# Reading a nanobody's grip on ApaG, one change at a time

The surface this binder covers is a patch of neighbouring strands edged by loops. Its middle is mixed, with greasy side chains beside small polar ones and exposed backbone. One flank carries a positive charge, and the opposite one has histidines and small residues. The target is the Co2+/Mg2+ efflux protein ApaG from Flavobacteriia, and the binder is a nanobody, which makes contact mostly through three loops, CDR1 to CDR3.

Structures and verdicts alike are computed from predicted complexes, not measured, and whether any of these designs really binds is unknown.

Target sequence: MTRKTINNIKISVKTNFRDDVSDVNHGSYLYNYRIVIQNLGINEIQLLRRYWKIEHLNHGASIVSGEGVVGEQPILQQNEVFAYMSGCQMIAPIGRMSGYYTFKDLVTGEVFPVEIPAFQLVYPAIMN

Starting nanobody: QVQLQESGGGLVQPGGSLRLSCSASGSILSIFRSGWYRQALGKQRELVANIGSFDRTSYIDSVKGRFTISRDNAKNMVYLQMNSLKPEDTAVYFCNAVLLARGELGDIAKYWGQGTQVTVSS

The two are predicted to dock like this:
């Protein structure tokens, strides 16, 4: 589990390799990742956008960005938690994801970024 | 609910051509891989063609040079262009996809269509 708190927003990430749907012999390494976001601040906030940098060891990087997460733009009151699961494909046995969410403080109107803790995606068989 | 639907099958003479289409519908976030399989009467289902990351393709030897898999990501469509058809290509053709759907459990899964019949007969 990887965790970070910025601007009183706590973000935790857990990953899971999906052996059942991967095809490693053809460069398809599939992972789920579960993200938990908690608003530790006083003001109501809304997640507006995501930005991901996805790096494949020795195979380059790509950017994924857009509105919301999993089709939602959750609103979080003080101490409220939003958790979601999503997934990604690596084309190499080792990869890394990093990025940020863009939030809006619904009381002040301020729009601000919150870094997502970077995490590695490692194909389990190479760890033996 | 994610659904895959094949179309474009039918009866064709040897040497003829058909173009199969597979439409993916529902709450789809990403499609990681797609493929075409076929099942002849009394036989096991076999892989025909795959398309994966960076549109990399692979084919079984018996269809190389005759079949072409492709996709249109904007339309969630996968195609199989079948040229120089032979009687031994007669089968039900199924598309599949490995994709990320919106949901709490099993959000990456393999989905199958219902199949479309291709018959090559003089």
């Amino acid at each position: 589990m990887t965790r970070k708190t910025i601007n009183n927003i706590k973000i935790s990430v857990k990953t899971n390799f999906r052996d059942d749907v991967s095809d490693v012999n053809h460069g398809s390494y599939l992972y789920n990742y579960r993200i938990v976001i908690q608003n530790l601040g006083i003001n109501e906030i809304q997640l507006l956008r995501r930005y991901w940098k996805i790096e494949h060891l020795n195979h380059g990087a790509s950017i994924v960005s857009g509105e919301g997460v999993v089709g939602e733009q959750p609103i979080l009151q003080q101490n409220e938690v939003f958790a979601y699961m999503s997934g990604c494909q690596m084309i190499a046995p080792i990869g890394r994801m990093s990025g940020y969410y863009t939030f809006k403080d619904l009381v002040t109107g301020e729009v601000f970024p919150v870094e997502i803790p970077a995490f590695q995606l490692v194909y389990p068989a190479i760890m033996n | 609910q994610v659904q895959l639907q094949e179309s474009g099958g039918g009866l064709v003479q040897p040497g003829g051509s058909l173009r199969l289409s597979c439409s993916a519908s529902g709450s789809i976030l990403s499609i990681f891989r797609s493929g075409w399989y076929r099942q002849a009467l009394g036989k096991q289902r076999e892989l025909v063609a795959n398309i994966g990351s960076f549109d990399r393709t692979s084919y079984i030897d018996s269809v190389k040079g005759r079949f072409t898999i492709s996709r249109d990501n904007a339309k969630n469509m996968v195609y199989l262009q079948m040229n120089s058809l032979k009687p031994e290509d007669t089968a039900v053709y199924f598309c599949n996809a490995v994709l990320l759907a919106r949901g709490e459990l099993g959000d990456i899964a393999k989905y199958w269509g219902q199949g479309t019949q291709v018959t090559v007969s003089s």

Numbering runs sequentially along each chain, not by an antibody scheme. In the starting model, binder F32 lies on target L30, C88 and Q89, while R33 hydrogen-bonds to S28 and the backbone of V21. Binder L29 covers V70, F54 meets I91, L100 sits on S86, and I108 nestles among V21, L30 and N32. Each candidate below alters the working design, the best one so far.

## CDR1 over the central strands

Q: R33 in CDR1 makes side-chain hydrogen bonds to target S28 and the backbone of V21, and L100 in CDR3 rests on S86. What happens with R33S and L100I together?

A: The modelled interface deteriorates, so the working design stays as it is. I100 still rests on S86, but S33 has no steady contact with the target. Serine is probably too short to replace arginine's reach, though the paired changes can't be fully separated.

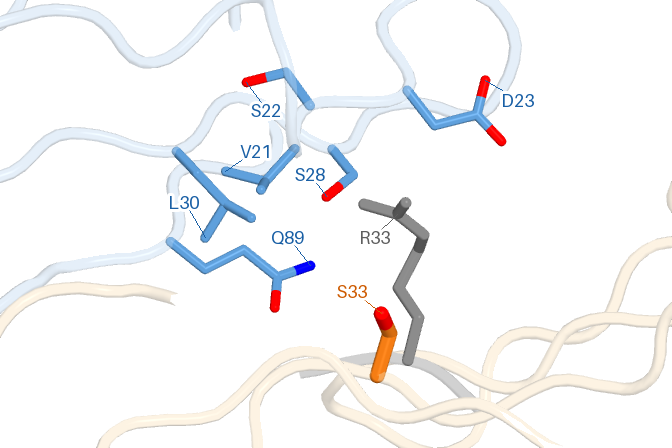
R33S, with the old side chain in gray, the new one in orange and target residues including V21 and S28 in blue. Here and below, any dashes link polar atoms that lie close in one sampled model; only those that persist from model to model count as bonds in the text.

Q: F32 covers target L30, C88 and Q89. S53 in CDR2 only grazes G27, Q89 and I91, and A109 in CDR3 only grazes V21. How does the combination F32T, S53M and A109L fare?

A: It is predicted to weaken binding severely, and none of it is kept. M53 gains contact with Q89 and I91, but T32 reaches only L30 and Q89, and L109 makes just slight contact with R18 and V21. The whole pose also shifts, and R33 loses its bond to S28. Threonine offers less greasy surface than phenylalanine, which may contribute, but three changes and a moved pose leave the blame shared.

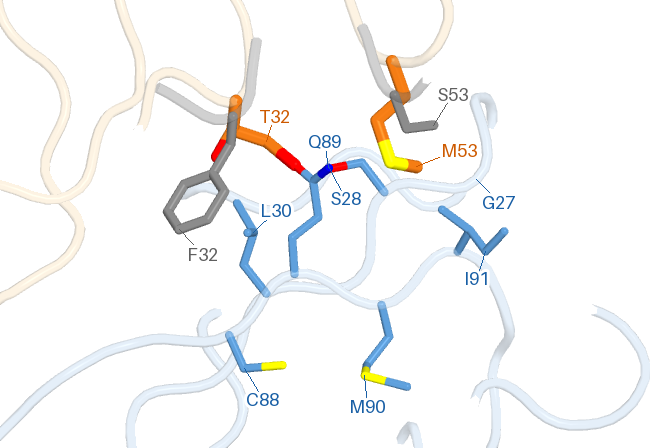
F32T and S53M beside target residues L30, C88, Q89 and I91.

Q: What if position 32 changes alone, with F32I replacing the ring that covers L30, C88 and Q89?

A: The predicted effect is negative, and F32 remains. I32 still touches L30 and Q89 but no longer C88, and I108 loses its contact with L30. A new hydrogen bond from S53 to Q89 doesn't make up for this. With only one change in play, the likely reason is that isoleucine is smaller than phenylalanine and covers less of the strands.

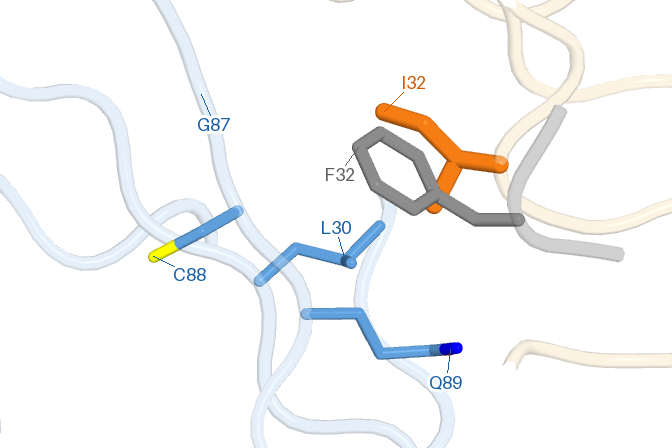
F32I over target residues L30, C88 and Q89.

## The CDR3 loop near M85

Q: L105 and G106 sit in CDR3, and neither has a steady contact with the target. What do L105N and G106N do?

A: The modelled interface improves, and both changes join the working design. The side chain of N106 hydrogen-bonds to the backbone of M85 and also packs against that residue, while N105 still finds no steady partner. Elsewhere, S53 bonds to Q89, F54 reaches H56, and R102 forms a salt bridge with E72. Glycine has no side chain to offer M85, so N106 is the more plausible contributor, though the two changes were not tested apart.

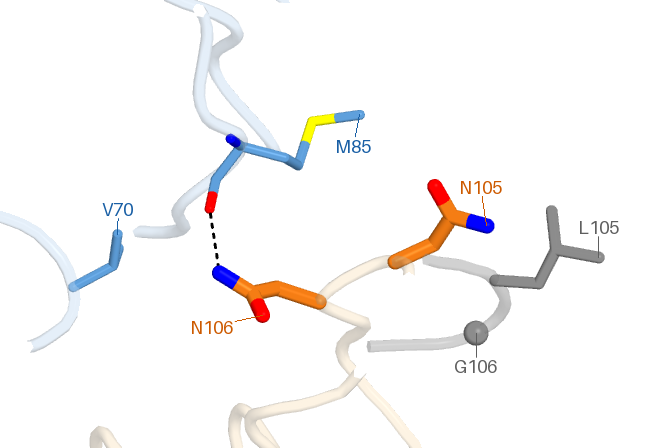
L105N and G106N near target residues V70 and M85, with the old binder laid onto the new pose.

## CDR2 along the H26 to I91 edge

Q: G52 in CDR2 has no steady target contact, S58 only brushes H26, and L100 rests on S86. What follows from G52L, S58N and L100M?

A: This candidate is predicted to strengthen binding, and all three changes are carried forward. L52 now covers S28, Q89 and I91, the side chain of N58 bonds to the backbone of H26 and packs against it, and M100 stays on S86. L47, F54 and R56 also gain contacts, with H26, A61 and I91 respectively, while the R102 salt bridge with E72 disappears. A likely factor is that leucine supplies greasy surface where glycine had none, but the trio shares the credit.

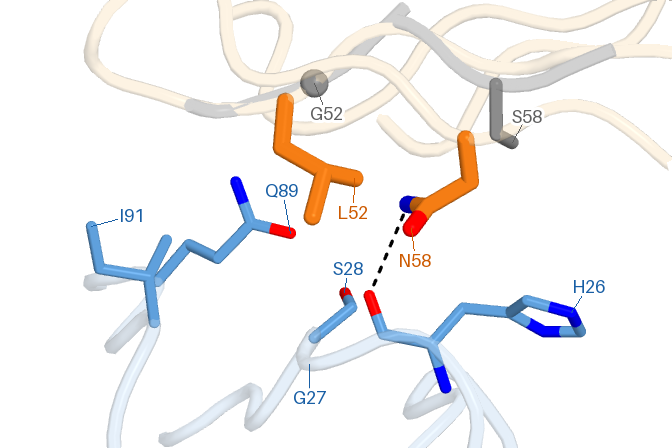
G52L and S58N beside target residues H26, S28, Q89 and I91.

Q: L52 now spans S28, Q89 and I91, and D107 in CDR3 forms a salt bridge with target R18. How do L52H and D107V do together?

A: The modelled interface deteriorates, and neither change is kept. H52 holds on to S28 alone, and V107 merely skims R18 and N32. I108 picks up contacts with N32, including a backbone hydrogen bond, but R33, L47 and F54 each lose one. Valine has no charge to pair with R18, which probably hurts, although the loss at position 52 could matter as much.

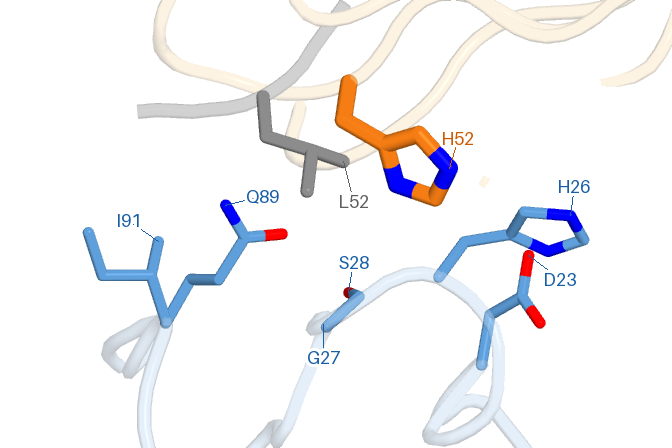
L52H near target residues S28, Q89 and I91.

Q: In the working design, F32 covers L30, G87, C88 and Q89 and makes a backbone hydrogen bond to Q89. R33 bonds to S28 and the backbone of V21, and L52 spans S28, Q89 and I91. What do F32I, R33F and L52F do as a set?

A: The predicted effect is strongly negative, and the working design is unchanged. I32 keeps only L30. F33 packs on S28 and Q89 without arginine's hydrogen bonds, and F52 covers G27, Q89 and I91. New contacts appear at S53, R56 and V98, yet F54 loses A61 and I91, and N58 loses its bond to H26. Phenylalanine's side chain can't hydrogen-bond as arginine's does, one probable cause among three changes.

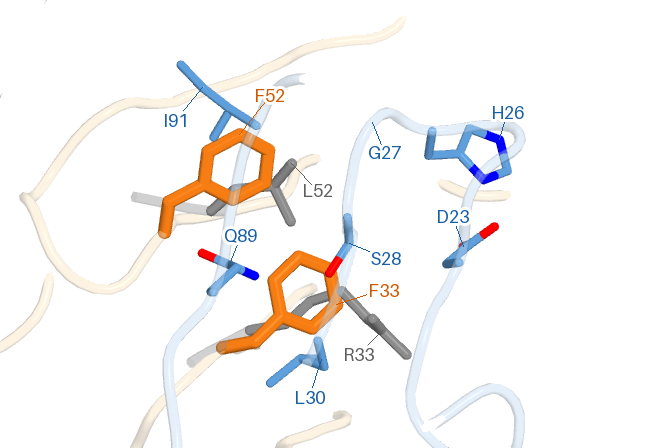
R33F and L52F beside target residues S28, Q89 and I91.

Q: What does position 52 contribute by itself, if L52A trims the side chain that covers S28, Q89 and I91?

A: It is predicted to weaken binding, so L52 stays. A52 just grazes Q89. The N58 bond to the backbone of H26 and the V98 contact with V21 vanish too. Alanine is simply smaller, and the likeliest reading is that this edge loses greasy cover.

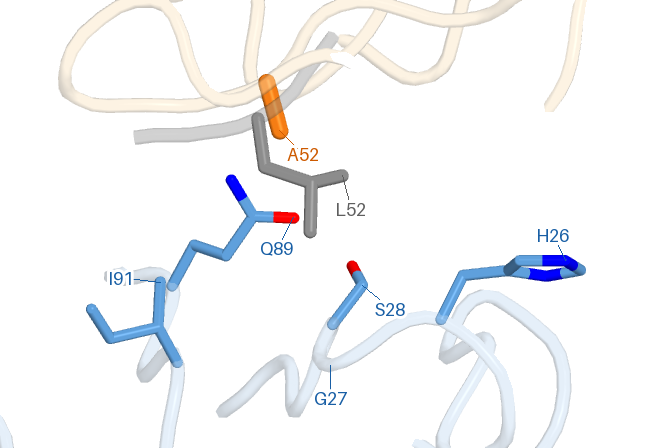
L52A near target residues S28, Q89 and I91.

Q: Next come F32H, L52S and M100S, which replace the large side chains over L30 to Q89, over S28 to I91, and on S86. What is the result?

A: The modelled interface deteriorates badly, and all three changes are dropped. H32 keeps L30, Q89 and the backbone bond to Q89, but S52 and S100 make only slight contact, with Q89 and G87. I108 gains G87, while F54 loses A61 and S62. Swapping greasy side chains for more polar ones probably costs packing, but the damage can't be divided among the three.

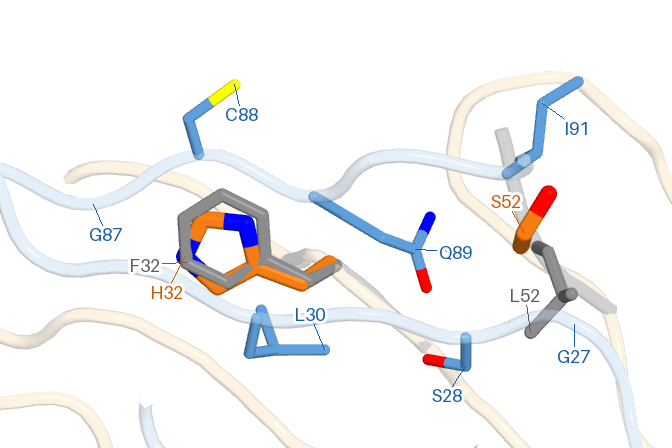
F32H and L52S over target residues L30, C88, Q89 and I91.

## V98 at the start of CDR3

Q: V98 sits against target V21, and S53 hydrogen-bonds to Q89. What do S53R and V98W bring?

A: The predicted effect is strongly negative, and the working design holds. The model never settles on a trustworthy placement, so contacts can't explain the result. Both new side chains are much larger than the old ones, which makes crowding possible but unproven.

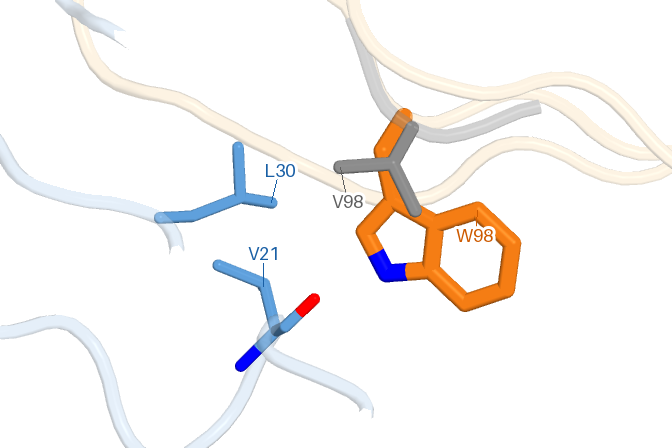
V98W near target residues V21 and L30.

Q: Is a slimmer enlargement easier to fit? V98M alone puts a longer, flexible side chain where valine meets V21.

A: It is predicted to weaken binding, and V98 remains. M98 actually touches both V21 and L30, and D107 gains contact with M85. However, R102 loses its bond to the backbone of V70, N106 loses its bond to the backbone of M85, and K110 lets go of V21. The longer side chain may disturb its neighbours more than its own contact repays.

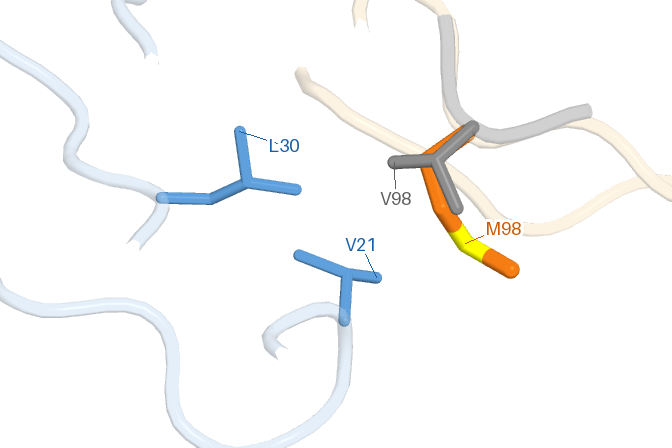
V98M beside target residues V21 and L30.

## R33 and its surroundings

Q: L29 covers V70, R33 bonds to S28 and the backbone of V21, and N105 only brushes M85. What happens with L29F, R33K and N105G?

A: The modelled interface deteriorates sharply, and nothing is carried over. F29 still covers V70, and G105 still brushes M85. K33 keeps its bond to S28 but not the one to V21. V98 gains L30, while R102, N106 and K110 lose their contacts with V70, M85 and V21. Lysine keeps the positive charge, so charge alone may not be enough at position 33, though the other two changes cloud that reading.

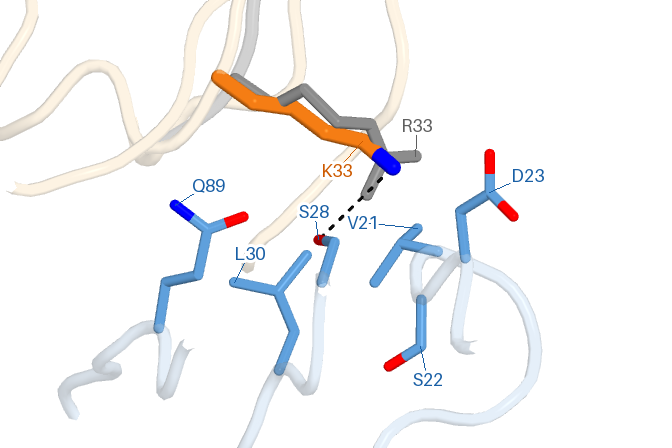
R33K near target residues V21 and S28.

Q: R33 can also become aromatic and polar at once. What do R33Y, F54I and K110P do, given that F54 touches H56, A61, S62 and I91 and K110 packs against V21?

A: The predicted effect is negative, and the working design stands. Y33 packs on S28 but makes neither of arginine's hydrogen bonds. I54 keeps only I91, and P110 hardly meets V21. S53 gains a backbone bond to Q89, while L52 loses S28. Isoleucine is smaller than phenylalanine, which fits the thinner contact at position 54, but no single change can be blamed.

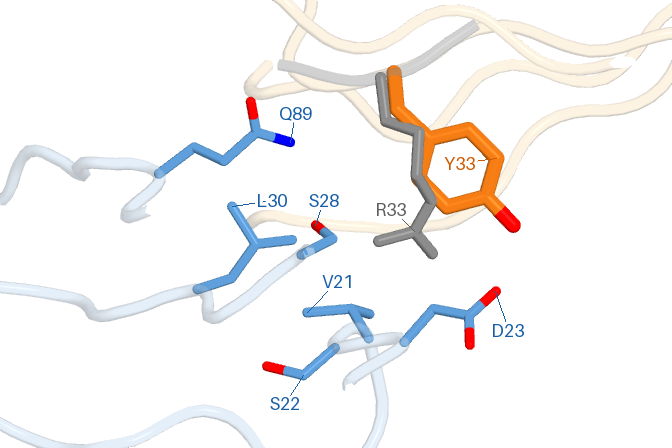
R33Y beside target residues V21 and S28.

## F54 and R56 beside the histidine strand

Q: F54 spreads over H56, A61, S62 and I91, and R56 packs on I91. How do F54L and R56N perform together?

A: The predicted effect is neutral, so the working design is retained. L54 keeps H56 and I91, N56 only grazes I91, and L52 loses I91. The contacts look thinner, and they don't explain why the prediction holds level.

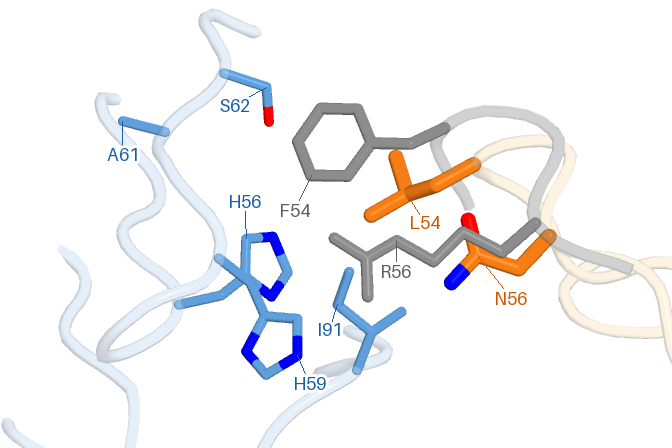
F54L and R56N near target residues H56, A61, S62 and I91.

Q: What if R56 stays and F54L is the only change, again replacing the ring over H56, A61, S62 and I91?

A: The modelled interface improves, and F54L enters the working design. L54 touches H56, G60, S62 and I91, and V98 now reaches L30 as well as V21. Leucine is smaller yet still greasy, which may suit this flank, though the contacts alone don't clearly show why it does better. Set against the previous candidate, this suggests that R56N cancels the gain.

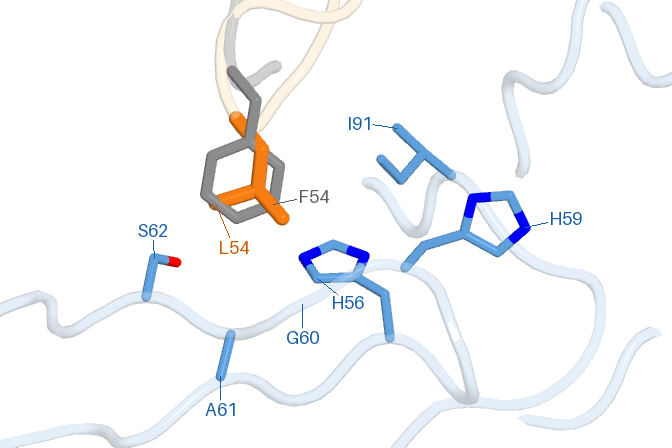
F54L beside target residues H56, G60, S62 and I91.

## The best design overall

This last candidate is the overall best, and its modelled interface is far stronger than the starting one. It carries G52L, F54L, S58N, L100M, L105N and G106N.

Final nanobody: QVQLQESGGGLVQPGGSLRLSCSASGSILSIFRSGWYRQALGKQRELVANILSLDRTNYIDSVKGRFTISRDNAKNMVYLQMNSLKPEDTAVYFCNAVLMARGENNDIAKYWGQGTQVTVSS

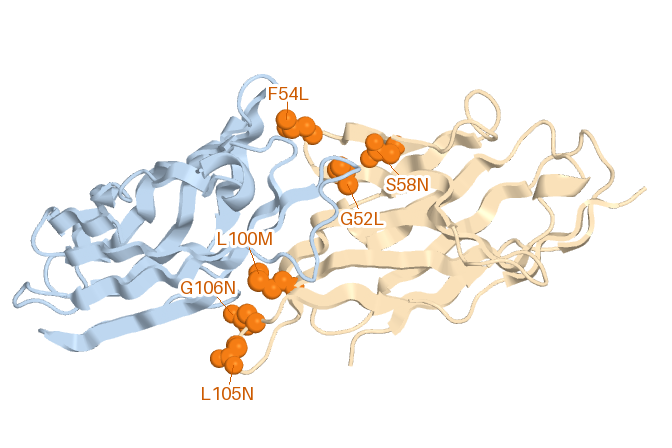
The whole final complex, with the target in pale blue, the binder in pale orange and the side chains that differ from the start as orange spheres.

## What this target wants from a binder

The predictions favor a large, greasy aromatic at position 32, over target L30, C88 and Q89. Isoleucine alone does worse there, and threonine and histidine appear only in combinations that fail badly. Position 52 favors leucine along S28, Q89 and I91. Alanine alone loses ground, and histidine, phenylalanine and serine all sit in weaker combinations.

Position 33 appears to want arginine, whose side chain bonds to both S28 and the backbone of V21. Serine, phenylalanine, lysine and tyrosine all come out behind, but always alongside other changes. D107 pairs with the positive charge of R18, and the one candidate that removes it does worse, again in company.

Near the histidine strand, leucine at position 54 is preferred to phenylalanine, and R56 seems worth keeping beside I91. Asparagines at 58 and 106 suit the exposed backbone of H26 and M85, though each arrived with other changes. Valine at 98 fits against V21, and the predictions advise against lengthening it to methionine. Tryptophan there also fares poorly, though only alongside S53R.

Overall, the predictions favor greasy cover over the central strands, with hydrogen-bonding side chains where backbone is exposed. They speak against trimming positions 32 and 52, or enlarging position 98.